# Fitting an antibody to an acidic, glycine-rich surface

How can an antibody grip a site rich in carboxylates and glycines? Carboxylates are costly to remove from water, and glycines offer only backbone. This is the problem posed by ubiquitin-like small modifier protein 1 from Methanoculleus.

Target: MQTTGEGGTITVRVRTFAMLRKALPAEEDLVLPAGSNLGDLLDQLTARCPGAADLIFAPEGGLRRYINILKNGRNIHFSGGLETPLEDGDTVAIFPPAGGG

Starting antibody Fv: VH: DVQLQESGPSLVKPSQTLSLTCSVTGDSSTLTSWSWIRKFPGNRLEYMGYVSYNGDTYYNPSLKSRISITRDTSKNQYYLDLNSVTTEDTATYYCANLSRNYWGQGTLVTVSA VL: DIVLTQSPATLSVTPGNSVSLSCRASQSVGLLLHWYQQKSHESPRLLIKFANLLMSGIPSRFSGSGSGTDFTLSINSVETEDFGMYFCQQRLNNLRTFGGGTKLEIK

Predicted structure:
């Protein structure tokens, strides 16, 4: 599928787990500009809910250690991290650290 | 707070290599990319390239034969090498993390005989 | 290559008046257009992502519009702290091209 730069949007399904479910829905669809990456998705989620930001990002601003984020079942570590591209219909699953860091 | 600080020589002679270091404090460098951007006299900005957390790089095609961006994750440092400089490479150099919107304060490098 | 052309190159304004700054792309970038402010002796400051998403902490007098090839940054009732350079930047590809900039200065 080709995405154009013509002002389109994509819809990405976000699934949250564990402590994130106290701050965010277990599952929701997010609408993002076509060409968005994982970092853009996380920014949208955390802007809406500061409590979720603390579970996803370290106090200094990077991703927390041991957070697991999967795009379509594959860990983003292998697809570009925060620069992982997103496409319409993607599913992103976010597993916060299990505690103890 | 995350802080980025560029360091290196302020004067480089033509034909030499310009080498700069970006030191990052207060941030983990996991799963993101670190970029170099420069501002020329006259205020034009040029994106130079990045190095990613996994070592992947991207270089602006206009600089590809001359540029190298590397990293030392144990020191949380990122390096710019620009070979064979001319006076046209005189600029203020910034390191940045565009995904997290962090910018260094910039360092002016003058290329002059 | 994507070229971003900003106009005007310099815009003189009396504080309290409103201005619009233009950025035109040589090919469509969709909504992947960001706006930065840079004051003298400072690093660039991100104002707007995705053509119209105002960043946290940026005054509401700033707004952005447009898509594809034509984009506008608007400042309603310019304040003295707003003077400086404004750059658009495309993020459609890794080249991350900046526009040539518009200097906003006191009239």
């Amino acid at each position: 599928m080709q995405t154009t730069g013509e002002g389109g949007t994509i819809t990405v399904r976000v699934r949250t787990f564990a402590m994130l479910r106290k701050a965010l829905p277990a599952e929701e669809d997010l609408v993002l500009p076509a060409g968005s990456n994982l970092g853009d998705l996380l920014d949208q989620l955390t802007a809406r809910c500061p409590g979720a930001a603390d579970l996803i990002f370290a106090p200094e601003g990077g991703l927390r250690r041991y957070i697991n984020i999967l795009k379509n079942g594959r860990n983003i570590h292998f697809s570009g991290g925060l620069e992982t591209p997103l496409e319409d219909g993607d599913t992103v699953a976010i597993f916060p650290p299990a505690g103890g860091g | 707070d995350v802080q980025l600080q560029e360091s290196g020589p302020s004067l480089v002679k033509p034909s030499q290599t310009l080498s700069l270091t970006c030191s990052v404090t207060g941030d983990s460098s996991t799963l993101t990319s670190w970029s170099w951007i420069r501002k020329f006299p006259g205020n034009r900005l040029e994106y130079m390239g990045y190095v990613s957390y996994n070592g992947d790089t991207y270089y602006n095609p206009s600089l590809k034969s001359r540029i190298s961006i590397t990293r030392d994750t144990s020191k949380n440092q990122y390096y710019l090498d620009l070979n064979s400089v001319t006076t046209e490479d005189t600029a203020t150099y910034y390191c940045a993390n565009l995904s997290r919107n962090y910018w260094g304060q910039g360092t002016l490098v003058t290329v002059s005989a | 290559d994507i070229v971003l052309t900003q106009s005007p190159a310099t815009l003189s304004v009396t504080p309290g008046n409103s201005v619009s700054l233009s950025c035109r792309a040589s090919q469509s970038v969709g909504l992947l257009l960001h706006w930065y402010q840079q004051k003298s002796h400072e690093s660039p400051r991100l104002l707007i992502k995705f053509a119209n998403l105002l960043m946290s902490g940026i005054p509401s007098r700033f707004s952005g519009s447009g898509s594809g090839t034509d984009f506008t940054l608007s400042i309603n009732s310019v304040e003295t702290e707003d003077f400086g350079m404004y750059f658009c930047q495309q993020r459609l590809n890794n080249l991350r091209t900046f526009g040539g900039g518009t200097k906003l200065e006191i009239k």

However plausible, all structures and binding outcomes here are computed, not measured. Numbering is sequential along each chain. Antibody residues are marked heavy or light, and all others are the target's. Each mutant is made from the template, the best design so far.

## Mutant 1

Problem: What do heavy G26R, Y53Q and R100W do alongside light G30F?

Solution: Predicted binding is far weaker, and no reliable complex emerges. Heavy Y53 and R100 both hydrogen-bond to target backbone in the template, making their replacement the likeliest cause.

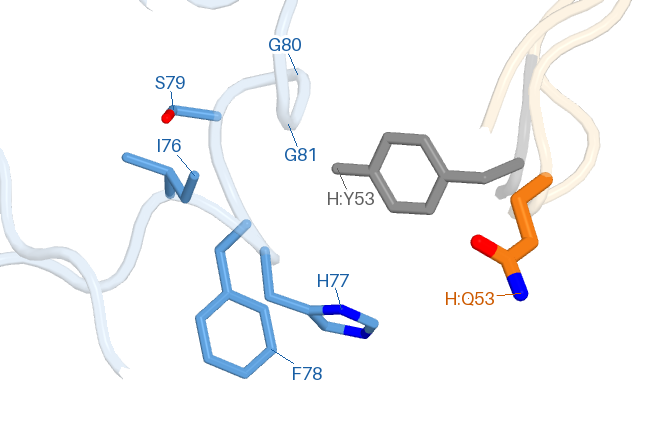
Heavy Y53Q overlaid on the template's pose, with the old side chain gray, the new orange and target I76 through G81 blue. Dashes in these pictures mark polar contacts in a single prediction; the text goes by what most predictions agree on, which may be fewer bonds.

## Mutant 2

Problem: What does heavy R100G, in CDR-H3, do alone?

Solution: It is predicted to weaken binding greatly, leaving the pose uncertain. The arginine forms a salt bridge with D43, lies against F57 and hydrogen-bonds to the G61 backbone. Glycine has no side chain for these jobs.

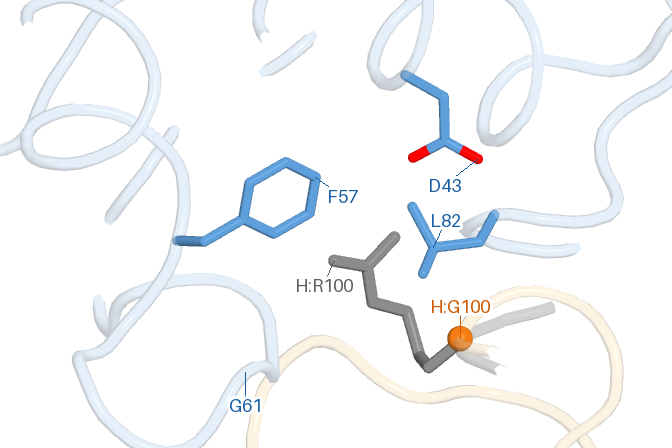
Heavy R100G on the template's pose, near target D43, F57 and G61.

## Mutant 3

Problem: How do heavy S29F and S99V fare with light N52S and L92K?

Solution: Predicted binding is about the same, so the template stays. Heavy F29 meets G61 and G62, and heavy V99 rests against L82 and E83. E83 loses hydrogen bonds from heavy S99, T32 and the heavy S33 backbone but gains a salt bridge with light R96, perhaps an even trade.

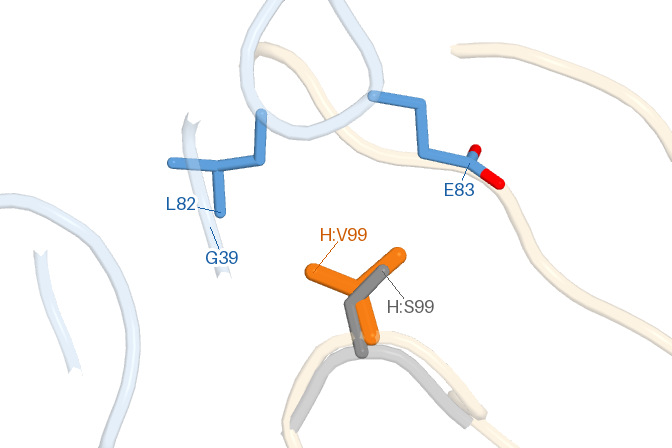
Heavy S99V beside target L82 and E83.

## Mutant 4

Problem: What follows from heavy D27G and S28T with light S28K and R91Y?

Solution: This is a much poorer predicted binder, with no dependable pose. Light R91 pairs with D40 and hydrogen-bonds to the G35 backbone. Tyrosine lacks its charge, though any of these mutations could contribute.

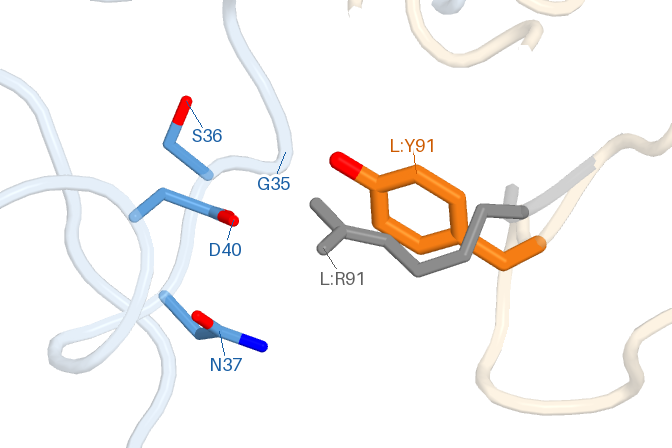
Light R91Y on the template's pose, near target G35 and D40.

## Mutant 5

Problem: What does light L32A change in CDR-L1?

Solution: Predicted binding holds level, and the mutation is not kept. The leucine's contact with G35 disappears, as do light R91's bonds to G35 and D40. Light F50 settles against G35 and S36, possibly compensating.

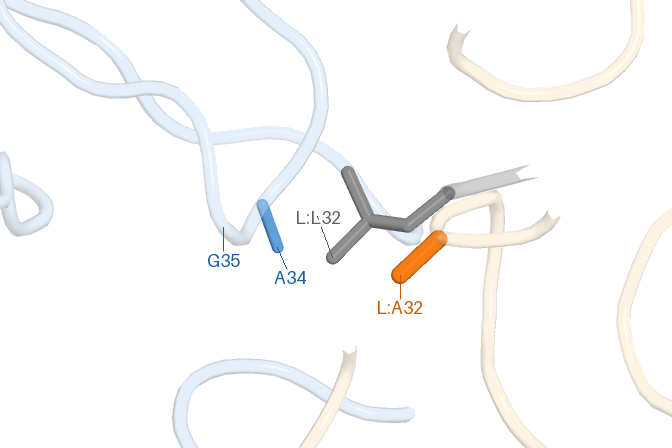
Light L32A beside target A34 and G35.

## Mutant 6

Problem: What about heavy S28T and T32P with light L31F and F50V?

Solution: They are predicted to impair binding severely, and the complex is poorly defined. Proline cannot donate heavy T32's hydrogen bond to E83, and valine probably covers P33 and D40 less well than light F50 does.

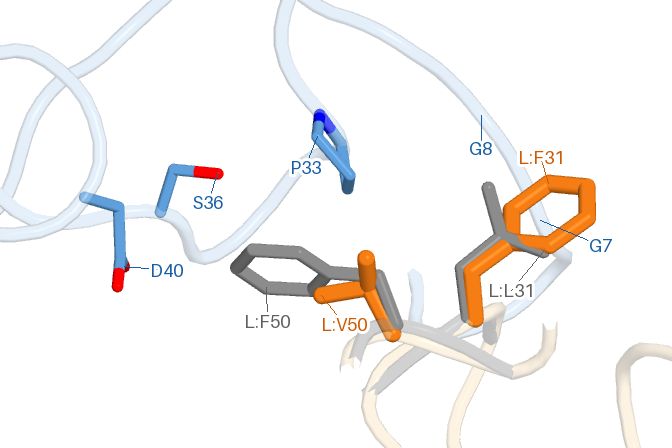
Light F50V and L31F on the template's pose, near target G7, P33 and D40.

## Mutant 7

Problem: How do heavy S29F and S99V fare with light M55Q and L92K?

Solution: Predicted binding is stronger, and all four mutations enter the template. Heavy V99 again meets L82 and E83, while E83 trades hydrogen bonds for a salt bridge with light R96. This differs from mutant 3 only in carrying light M55Q instead of light N52S. Neither position steadily touches the target, so contacts leave the gain unexplained.

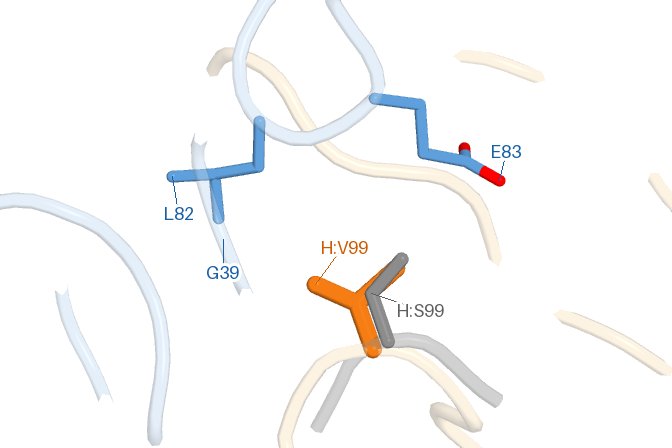
Heavy S99V with target G39, L82 and E83.

## Mutant 8

Problem: What happens with light G30R in CDR-L1?

Solution: Predicted binding becomes far weaker. The glycine only grazes G7, whereas arginine lies against E6. That contact does not explain the loss; perhaps the loop needs glycine's backbone freedom.

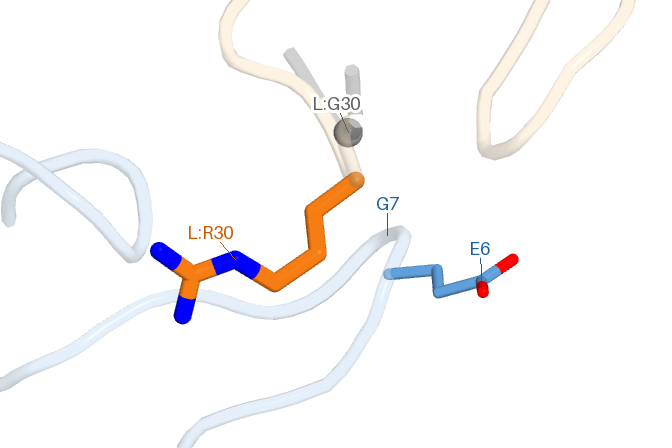
Light G30R beside target E6 and G7.

## Mutant 9

Problem: What happens with light S28G in the same loop?

Solution: It is predicted to improve binding and joins the template. Neither residue makes lasting target contact. Elsewhere, heavy V2 gains contact with E60 and heavy L31 leaves G81. The benefit may be indirect, through loop shape.

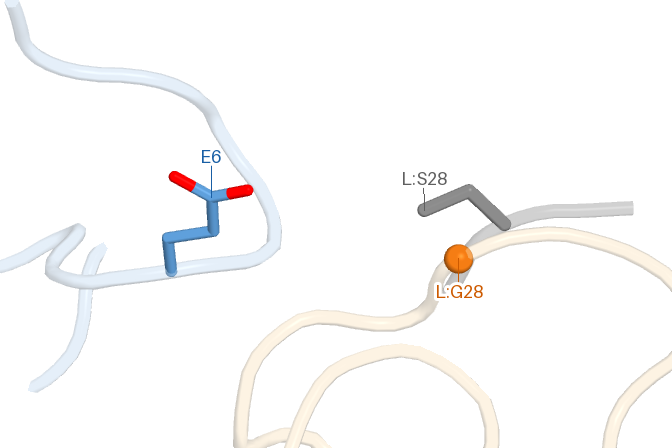
Light S28G with target E6.

## Mutant 10

Problem: How does heavy Y53M, in CDR-H2, compare?

Solution: It makes a much poorer predicted binder. Tyrosine lies against H77, G80 and G81 and hydrogen-bonds to their backbone. Methionine retains only packing against H77, suggesting that hydrophobic bulk cannot replace the ring and hydroxyl.

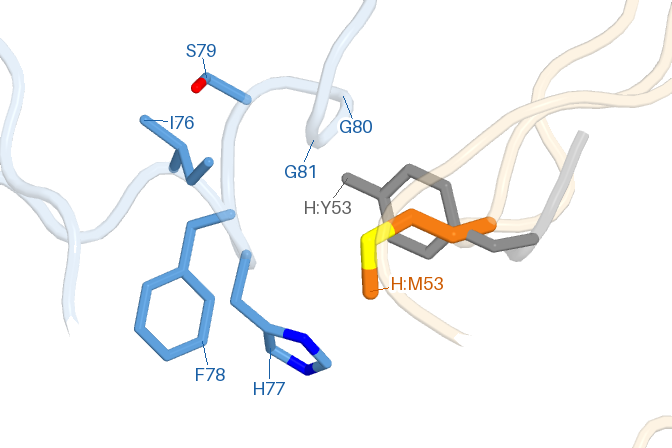
Heavy Y53M beside target H77, G80 and G81.

## Mutant 11

Problem: What does heavy L31G do in CDR-H1?

Solution: It is predicted to weaken binding sharply. The backbone hydrogen bond with L82 survives, but packing against L63, I76 and H77 vanishes. Covering this largely nonpolar patch appears to be leucine's contribution.

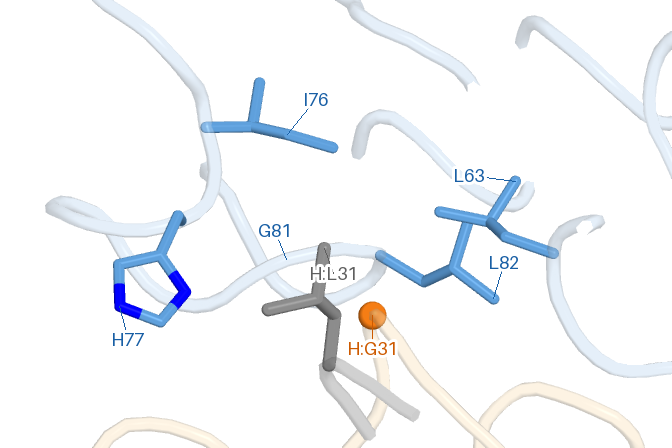
Heavy L31G among target L63, I76, H77 and L82.

## Mutant 12

Problem: What comes of heavy F29L, L31K and Y102H with light R91N?

Solution: Predicted binding is far weaker, without a trustworthy pose. Heavy L31K would bring charge to the L63 and I76 patch, and light R91N removes a partner for D40. Their individual effects cannot be separated from the other changes.

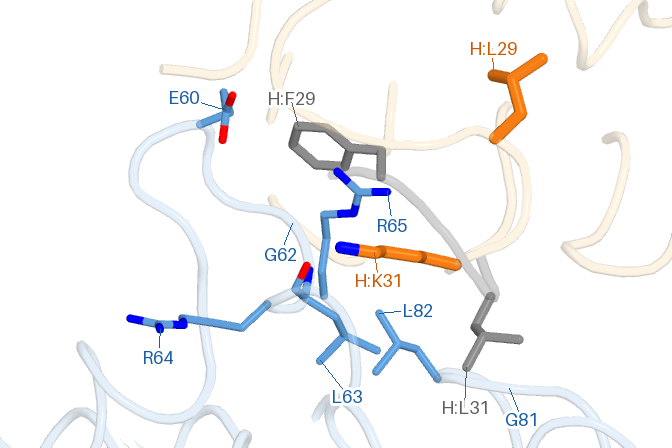
Heavy L31K and F29L on the template's pose, near target E60, L63 and L82.

## Mutant 13

Problem: How does heavy S33N, in CDR-H1, fare?

Solution: It is predicted to impair binding. Serine's side chain hydrogen-bonds to E83; asparagine instead rests against it and bonds through backbone. Heavy T32 gains a bond to E83, but heavy S28 loses hold of G62, suggesting that the larger residue shifts the loop.

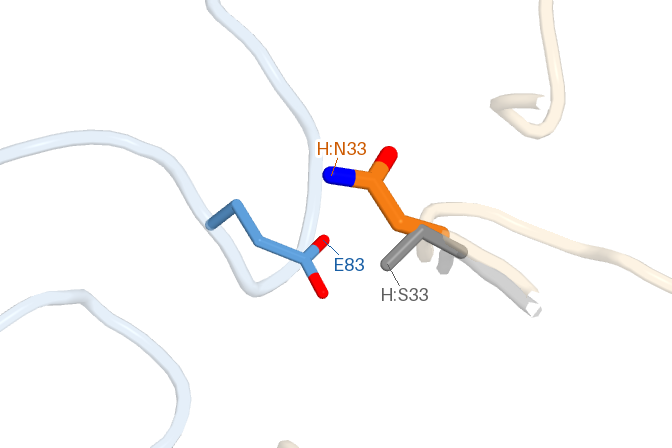
Heavy S33N beside target E83.

## Mutant 14

Problem: What about heavy F29S and Y102E with light L32I and K49D?

Solution: The result is a far poorer predicted binder that cannot be placed reliably. In the current template, heavy F29 covers E60, G61 and G62, while framework residue light K49 bridges D40 and D43. Losing the ring and setting aspartate against two carboxylates are both plausible causes.

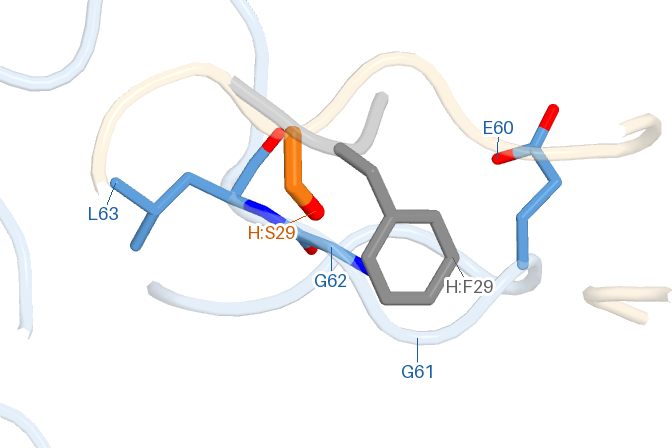
Heavy F29S on the template's pose, near target E60 through L63.

## Mutant 15

Problem: What do heavy L31I, Y53D and R100M do with light L32F?

Solution: Predicted binding is much weaker, and the pose changes. All three mutated heavy positions lose steady contact, while light F32 meets A53 and F57 instead of G35. Replacing several anchors together probably undoes the original fit.

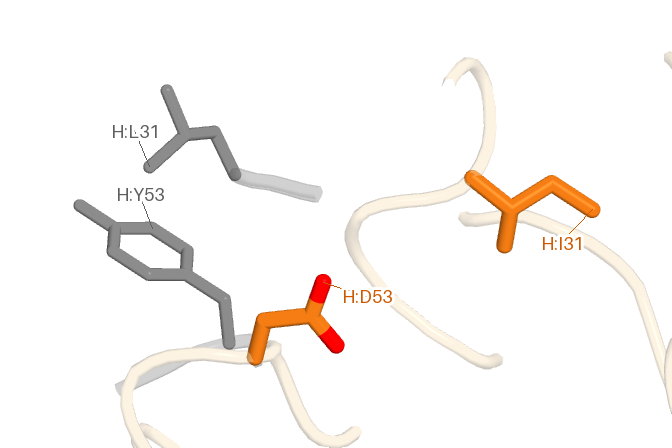
Heavy L31I and Y53D, with the template laid onto the new pose and no target residue near enough to draw.

## Mutant 16

Problem: What does heavy Y53D do alone?

Solution: It is predicted to weaken binding greatly. Aspartate keeps none of tyrosine's contacts, although heavy N54 picks up a bond to the H77 backbone. A short carboxylate seems ill-suited to covering this stretch or bonding to its carbonyls.

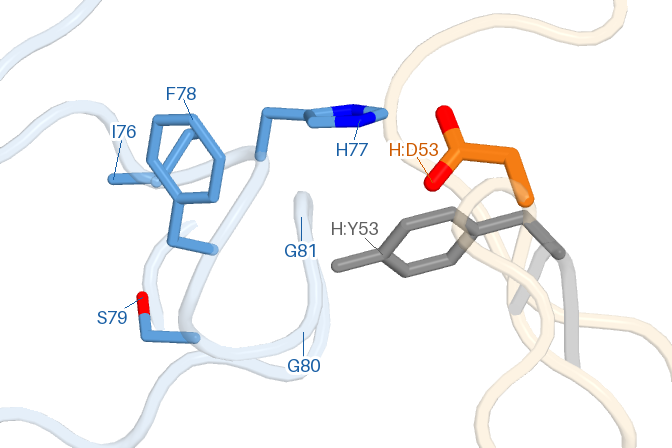
Heavy Y53D with target I76 through G81.

## Mutant 17

Problem: How does heavy R100L compare with the template?

Solution: Predicted binding is far weaker, with no convincing pose. Leucine might still touch F57, but its side chain cannot bond to D43 or G61. Together with the glycine result, this suggests that arginine's charge and reach matter.

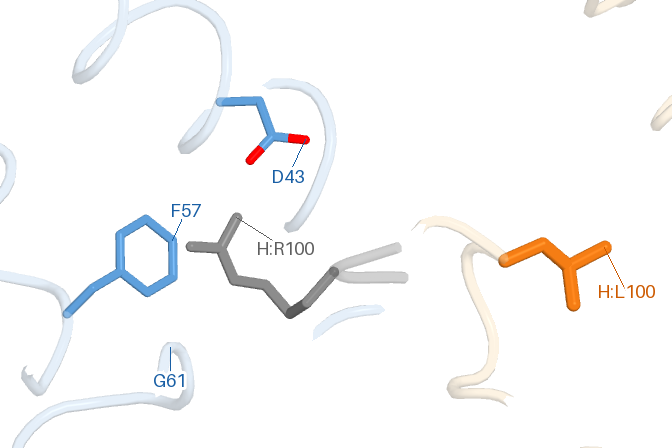
Heavy R100L on the template's pose, near target D43, F57 and G61.

## What this target wants

The best design is mutant 9, a far better predicted binder than the start. It carries heavy S29F and S99V with light S28G, M55Q and L92K.

Final sequence: VH: DVQLQESGPSLVKPSQTLSLTCSVTGDSFTLTSWSWIRKFPGNRLEYMGYVSYNGDTYYNPSLKSRISITRDTSKNQYYLDLNSVTTEDTATYYCANLVRNYWGQGTLVTVSA VL: DIVLTQSPATLSVTPGNSVSLSCRASQGVGLLLHWYQQKSHESPRLLIKFANLLQSGIPSRFSGSGSGTDFTLSINSVETEDFGMYFCQQRKNNLRTFGGGTKLEIK

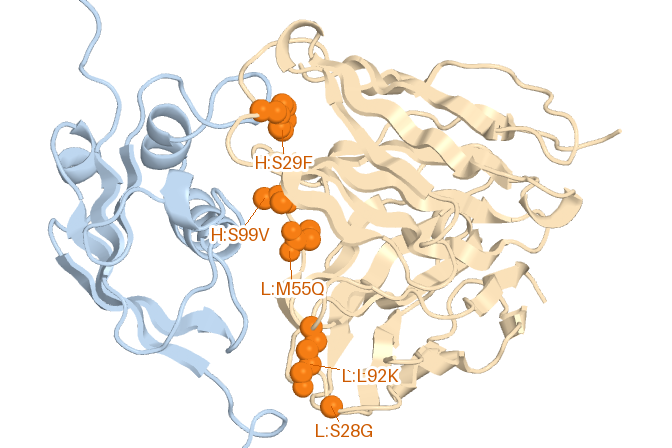
The final complex, with the target pale blue, the antibody pale orange and side chains that differ from the start as orange spheres.

The predictions favor three heavy-chain anchors: a hydrophobic leucine at heavy 31 against L63 and I76, tyrosine's ring and hydroxyl at heavy 53 against H77, G80 and G81, and a long, positive arginine at heavy 100 reaching D43.

Around these, the favored design meets acids with bases: light K49 with D40 and D43, light R91 with D40, and light R96 with E83. None is tested alone, and mutant 5 loses light R91's bonds without evident cost. A small hydroxyl at heavy 33 suits E83. Heavy F29 and V99 add packing, though their individual value is unknown.

The predictions also favor glycine at light 28 and 30, for reasons the contacts do not reveal. They argue against trimming the anchors or stripping their polar groups, enlarging heavy S33 and, more tentatively, placing acids opposite this already acidic surface.